# Mutating a minibinder against a fluke fatty acid-binding protein

The target, a fatty acid-binding protein from Echinostomatoidea: MTALIGEWEAVGHENLTAILAEIGTPEQVQRDVQGMRIRVTLDIQANEIFVRQSFDDKSFENTFVLGKEMQELTPDGRIVLATVTLESDIKLSHKQKHGFTETTIIRELVDDQMVTTFRIHDSTAKIYYKRIGDPQDTEKHFLHNVTDEDEEFEILSAEPE

The starting design, an 82-residue minibinder: RLISRYRLGSDLTLYVFEEGDDLYAYLRTPDGEWFRFAFGDDFPPSSTPTVPISDSELFYLLFFLDDEERDELIEALRELRR

The two are predicted to dock like this:
Amino acid sequence: MTALIGEWEAVGHENLTAILAEIGTPEQVQRDVQGMRIRVTLDIQANEIFVRQSFDDKSFENTFVLGKEMQELTPDGRIVLATVTLESDIKLSHKQKHGFTETTIIRELVDDQMVTTFRIHDSTAKIYYKRIGDPQDTEKHFLHNVTDEDEEFEILSAEPE
Amino acid sequence: RLISRYRLGSDLTLYVFEEGDDLYAYLRTPDGEWFRFAFGDDFPPSSTPTVPISDSELFYLLFFLDDEERDELIEALRELRR
Repeated sequence: MTALIGEWEAVGHENLTAILAEIGTPEQVQRDVQGMRIRVTLDIQANEIFVRQSFDDKSFENTFVLGKEMQELTPDGRIVLATVTLESDIKLSHKQKHGFTETTIIRELVDDQMVTTFRIHDSTAKIYYKRIGDPQDTEKHFLHNVTDEDEEFEILSAEPE
Repeated sequence: RLISRYRLGSDLTLYVFEEGDDLYAYLRTPDGEWFRFAFGDDFPPSSTPTVPISDSELFYLLFFLDDEERDELIEALRELRR
């Protein structure tokens, strides 16, 4: 059981626009992020971690096998090779490789807050989160709970002839 | 295999799949219409025509939808599919 499991809401951030600029995010998004409600849901079952990141009314959901290098489409539109590792009950490491660039994301419990630290090149940003509840609506997103029938049914029922 | 699901505000959902080393995605519109995108050259066959998309175009899709822009984007996708 890890102390990072939960639903978290951002209460502050430092230097976030610099990280967004480093990854090529449009200036309008850099400005808009200042006023957005940012939430993260973390849940862990077996050797899998589910991550939901919300920016106002948009959300991005990914499930990783802990310790396994996997492809990830980031919320900012990069396709990266990601490795997510549970370092301890209070520390999660998320490494992303994109070309010759490596982004490091550390999620760590400090007192009652989760602090997420982003590092790329010499730039560092932080987001500070407070816990707002237990994770919700996560069970179906773990890879060991998804069946081929569920994926095929959704696609086949909606694809045109 | 399904690896990601993106909810884009209004009933617009992107589903991201992995096949080998390639990614592909399906966008479901509020009207139940589907568009398919590929992020490489090797992806499974489908009766839904595939629209090539760059990382920056996908980023725009994910972050710049309001009701009017969504309608314009969907119409543009219909034009590309033809």

The site spanned a target strand around F60, a neighboring stretch from Q71 to I79, a helix carrying V29, and parts of the C-terminal region. Every structure and binding effect here is a computational prediction, not a measurement. Each round mutated the best design so far, called the template.

## Round 1: R1D, D55T, F59Y

Binder R1 sat near the target's like-charged K68, and D55 grazed target residues 77–79. Binder F59 lay against the target's T25, P26, V29, D76 and G77.

The variant looked like a worse binder than the template in the prediction. It had no reliable pose, so its contacts couldn't be read. Burying tyrosine's hydroxyl may have been costly.

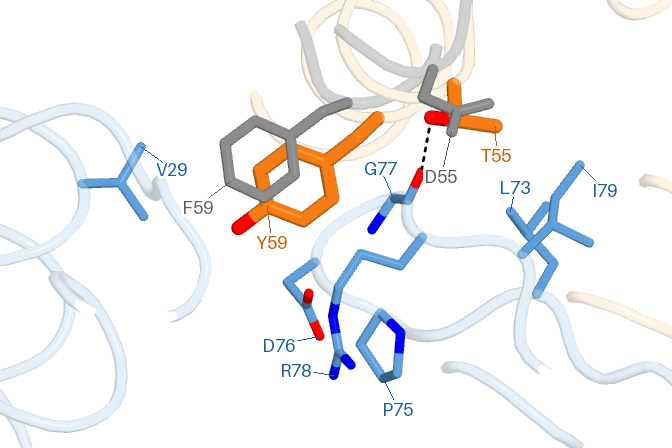
F59Y and D55T near target V29, D76 and I79, with old side chains gray, new ones orange and target residues blue. In every panel, a dashed line is a polar contact in that particular model; only those that persist from model to model count as bonds in the text.

## Round 2: L23F, F63L, F64T

Binder L23 rested on the target's Q71 and I79. In the binder's first helix, F63 touched target F60 and P75, and F64 touched target V29.

Incorporating these mutations was predicted to reduce affinity, and the pose became uncertain. Shrinking both aromatics plausibly left a greasy patch underfilled.

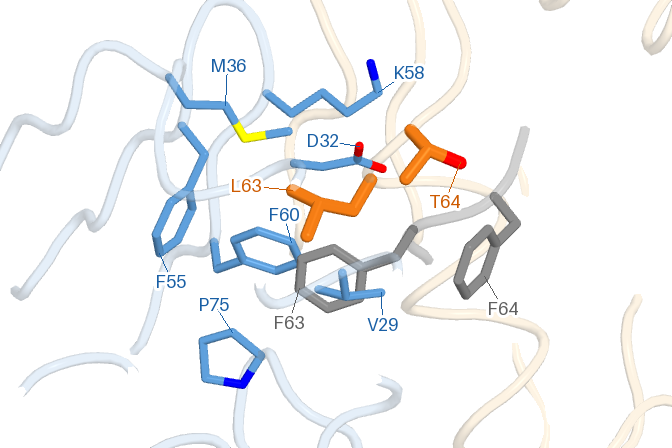
F63L and F64T near target V29, F60 and P75.

## Round 3: L8R, L23F

L23F returned, at the position facing target Q71 and I79. Its partner replaced binder L8, which only brushed the target's K58.

The binder bearing this pair underperformed the template computationally, with no dependable placement. Arginine near a lysine could be repulsive, and phenylalanine might have been too bulky.

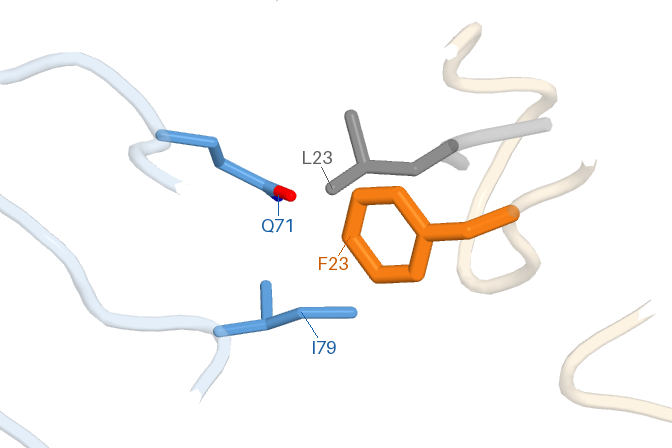
L23F beside target Q71 and I79.

## Round 4: L2M, G9S, L23F

Here L23F came with two changes in the binder's first strand. L2 touched target E151, and G9 made a backbone hydrogen bond with target D57.

Basically, these pushed predicted binding downward and left the pose unresolved. L23F was now common to three setbacks, which made it suspect, though it was never tried alone.

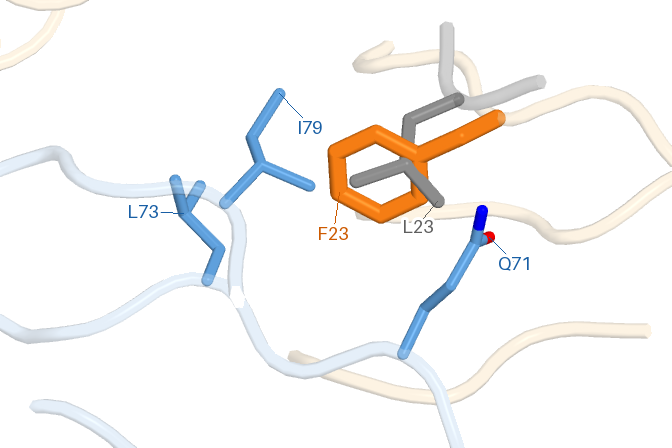
L23F beside target Q71, L73 and I79.

## Round 5: R7E, L62Q, F64W

Binder R7 paired backbones with target S59 and formed a salt bridge to E61, close to the positive K140. Binder L62 leaned on target F60, and binder F64 on target V29.

In the model, this variant looked like a far worse binder than the template, and no convincing pose emerged. R7E may have turned attraction to E61 into repulsion, while L62Q put a polar group against an aromatic ring.

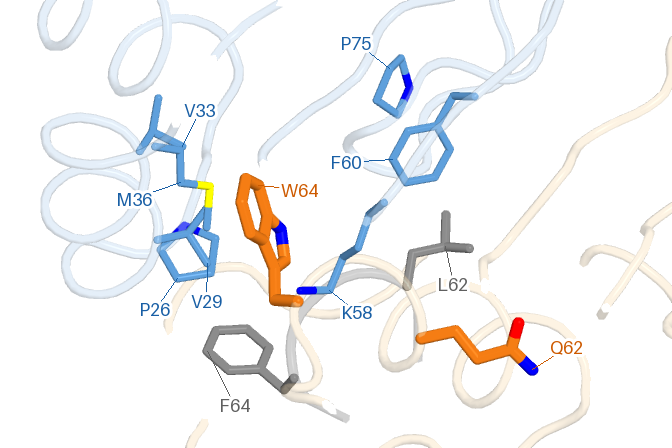
F64W and L62Q near target V29, M36 and F60.

## Round 6: R5Q, S47R, T48V

Binder R5 paired backbones with target E61 and lay against H141, near K140. In a binder loop, S47 hydrogen-bonded to target E159, which T48 just skimmed.

Incorporating this trio was expected to reduce affinity sharply. Lost contacts with H141 or E159 could be responsible, but without a trustworthy pose the cause stayed open.

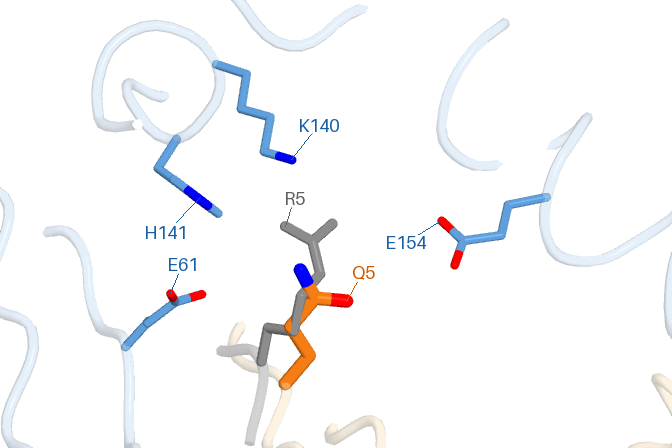
R5Q, laid onto the template's pose, near target E61, K140 and H141.

## Round 7: S4Q, Y6I

In the binder's first strand, S4 hydrogen-bonded to target N62. Binder Y6 touched target F60 and L73 and hydrogen-bonded to the L73 backbone.

The binder bearing both outperformed the template in the prediction and replaced it. Q4 kept the N62 bond, settled against N62 and L73, and took over the bond to the L73 backbone. I6 still touched F60. The pair seemed to divide tyrosine's job, with glutamine reaching the polar partner and strand-friendly isoleucine covering the ring.

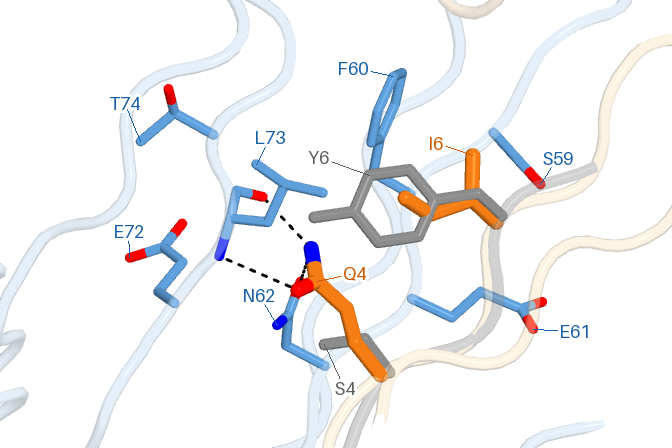
Y6I and S4Q near target F60, N62 and L73.

## Round 8: I6M, L23W, W34K

Binder I6 touched target F60, and L23 touched target Q71 and I79. Binder W34 lay across target I155 and residues 158–160, bonding to the A158 backbone.

Basically, the set pushed computed binding downward. M6 added contact with L73, but W23 lost Q71, and K34 held only a hydrogen bond to the L156 backbone. Binder R5 also lost H141, and R7 its salt bridge to E61. Another large ring at position 23 may have disturbed the fit.

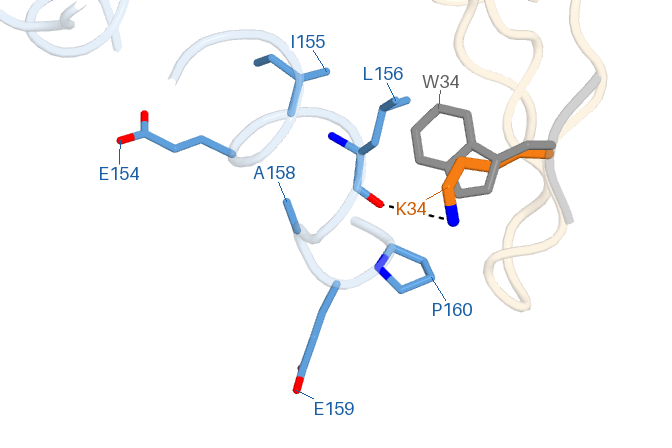
W34K near target I155, L156 and A158.

## Round 9: L2M, T48L, L62E

Binder L2 and T48 had only glancing contacts, with target E151 and with E159 and P160 respectively. Binder L62 sat against target F60.

The variant looked like a far worse binder than the template in the calculation, and couldn't be placed reliably. As in round 5, a polar side chain at position 62 accompanied a large drop, suggesting that F60 prefers a nonpolar neighbor.

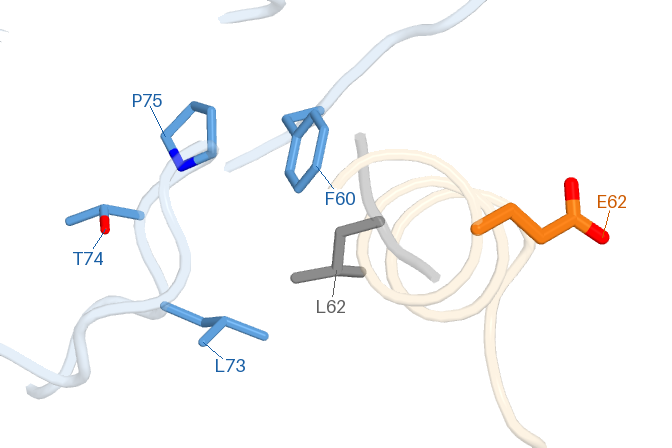
L62E near target F60, L73 and P75.

## Round 10: Q4F, Y60F, F63Y

Binder Q4 bonded to target N62 and the L73 backbone, while binder Y60 grazed target Q28. Binder F63 nestled against target V29, M36 and F55, its backbone bonding to K58.

Incorporating these was predicted to reduce affinity greatly, and the pose was unclear. Phenylalanine couldn't make glutamine's side-chain hydrogen bonds, and Y63 may have pushed a hydroxyl into a greasy spot.

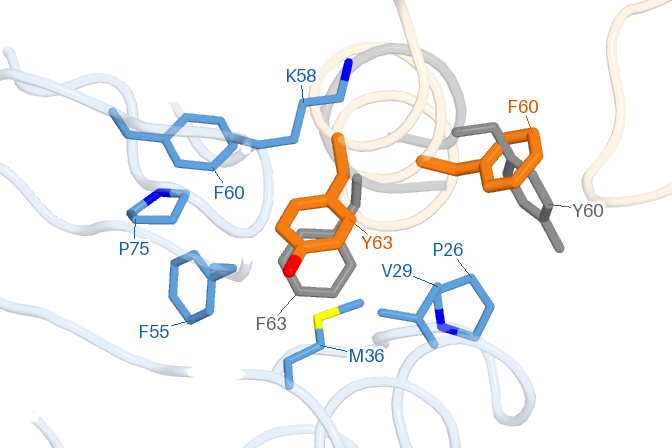
F63Y and Y60F near target V29, M36 and F55.

## Round 11: W34V, F59I, F64W

Binder W34 covered target I155 and residues 158–160. On the binder helix, F59 now touched just target D76, and F64 touched target V29 and D32.

The binder bearing these mutations far outperformed the template in the model and became the new one. W64 reached target V29, V33, M36 and F55 and hydrogen-bonded to the P75 backbone. I59 fitted against target F60, L73 and G77, and binder S56 gained a backbone bond with G77. V34 merely skimmed I155 and L156.

Better seating of the helix probably outweighed the lost W34 contacts, though no mutation was isolated. F64W had also been in round 5, so its company evidently mattered.

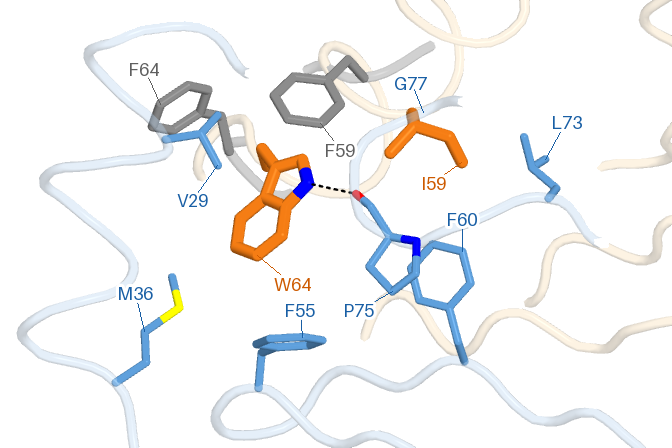
F64W and F59I near target V29, M36, F55, F60 and L73.

## Round 12: I3Y, E19H, D55P

Binder I3 touched target Q71, and E19 had no lasting target contact. Binder D55 lay along target residues 77–79, bonding to the I79 backbone.

Basically, these pushed predicted binding upward, and the variant became the template. Y3 stayed on Q71, and H19 remained free. P55 gave up the hydrogen bond but still touched I79, while binder F39 gained contact with target L73 and S56 nestled against G77. Proline may have steadied the start of the helix, though the credit is shared.

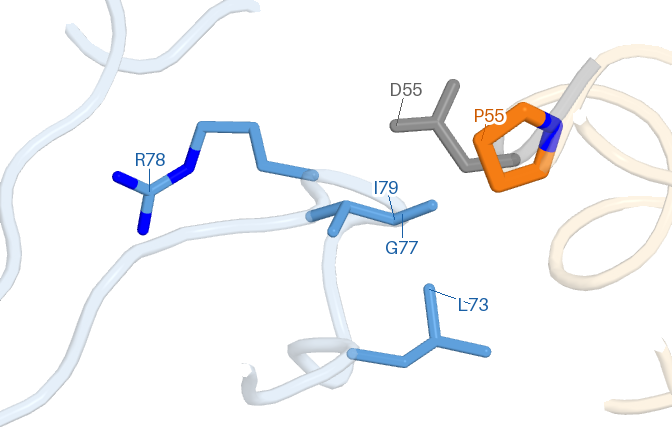
D55P near target G77, R78 and I79.

## Round 13: G9A, S10Q, F39Y

Binder G9 brushed target D57 and K58, and S10 had no regular partner on the target. The binder's loop residue F39 rested on target L73 and I79.

The variant looked like a worse binder than the template, as modelled. Neither A9 nor Q10 held a contact, and Y39 kept I79 but lost L73. The added hydroxyl may have suited that nonpolar surface poorly.

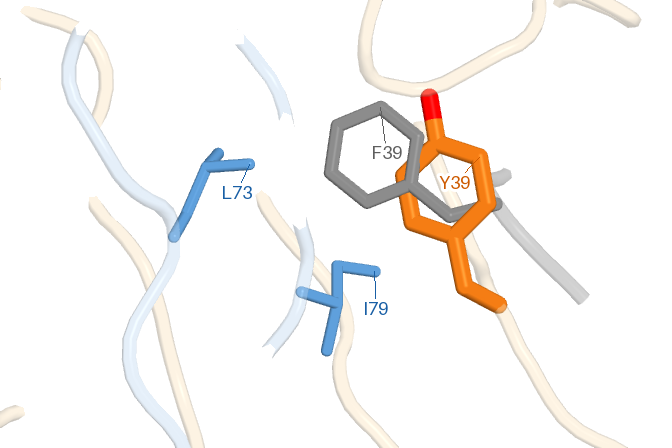
F39Y beside target L73 and I79.

## Round 14: L8N, Y15E, Y26A

Binder L8 grazed target K58, Y15 lay on target L156, and Y26 had no persistent target contact.

Incorporating these was expected to reduce affinity substantially, and the pose shifted. N8 touched K58, A26 brushed I155, and some new backbone bonds appeared. However, E15 lost L156, binder F39 left target L73, and binder Y60 left target P26. Removing two aromatics may have weakened both the interface and the binder's own sheet.

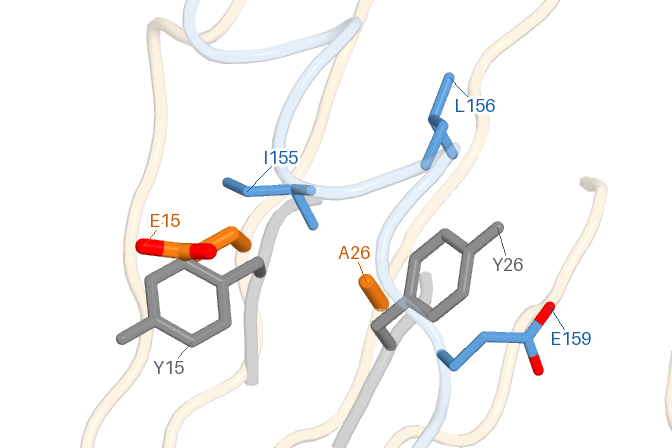
Y15E and Y26A near target I155, L156 and E159.

## Round 15: E18R, F39Y, D66P

Binder E18 hydrogen-bonded to target Q71, F39 touched target L73 and I79, and D66 made no consistent target contact.

The binder bearing this set badly underperformed the template in the prediction. R18 only skimmed Q71, Y39 again lost L73, and binder S56 let go of target G77. P66 touched nothing steadily, but might have strained the loop between the binder's helices.

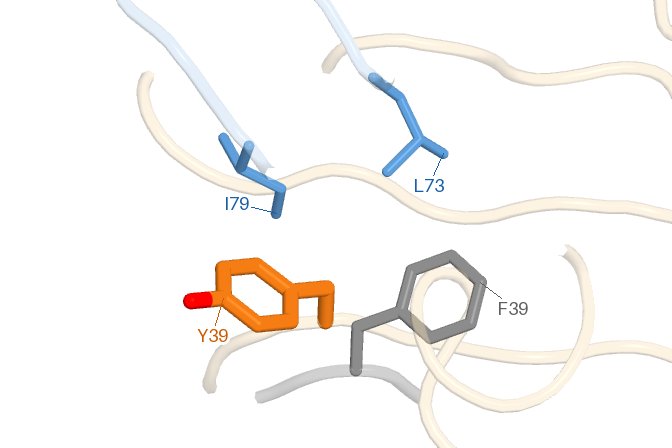
F39Y next to target L73 and I79.

## What this target wants

The best design came from round 12 and carried I3Y, S4Q, Y6I, E19H, W34V, D55P, F59I and F64W. It was predicted to bind far better than the start, with a confidently modelled interface.

Its sequence: RLYQRIRLGSDLTLYVFEHGDDLYAYLRTPDGEVFRFAFGDDFPPSSTPTVPISPSELIYLLFWLDDEERDELIEALRELRR

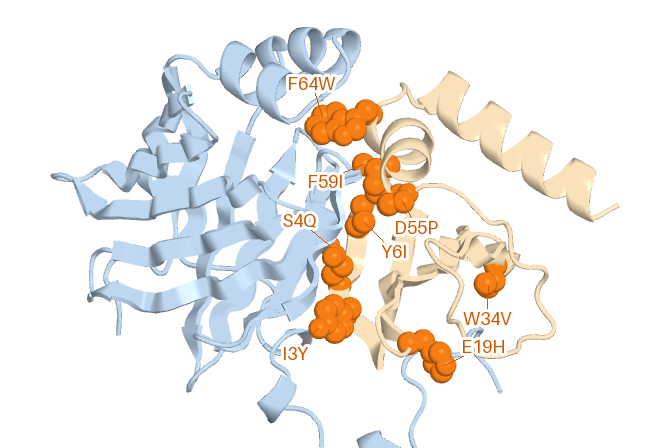
The final complex, with the target pale blue, the binder pale orange and side chains changed from the start as orange spheres.

The predictions favor a binder strand paired with target S59 and E61. Along it, they favor glutamine at 4 for target N62 and the L73 backbone, isoleucine at 6 for F60, and arginines at 5 and 7 for H141 and E61.

They also favor a hydrophobic helix face, with binder I59 and F63 against target F60, and W64 against target V29, V33, M36 and F55. At the edges, binder L23, F39 and P55 covered target I79, E18 bonded to target Q71, and Y15 covered target L156.

Changes to avoid include large aromatics at binder position 23, polar residues at 62, tyrosine at 39, and loss of either strand arginine. Because mutations always came in groups, each of these preferences remains an inference.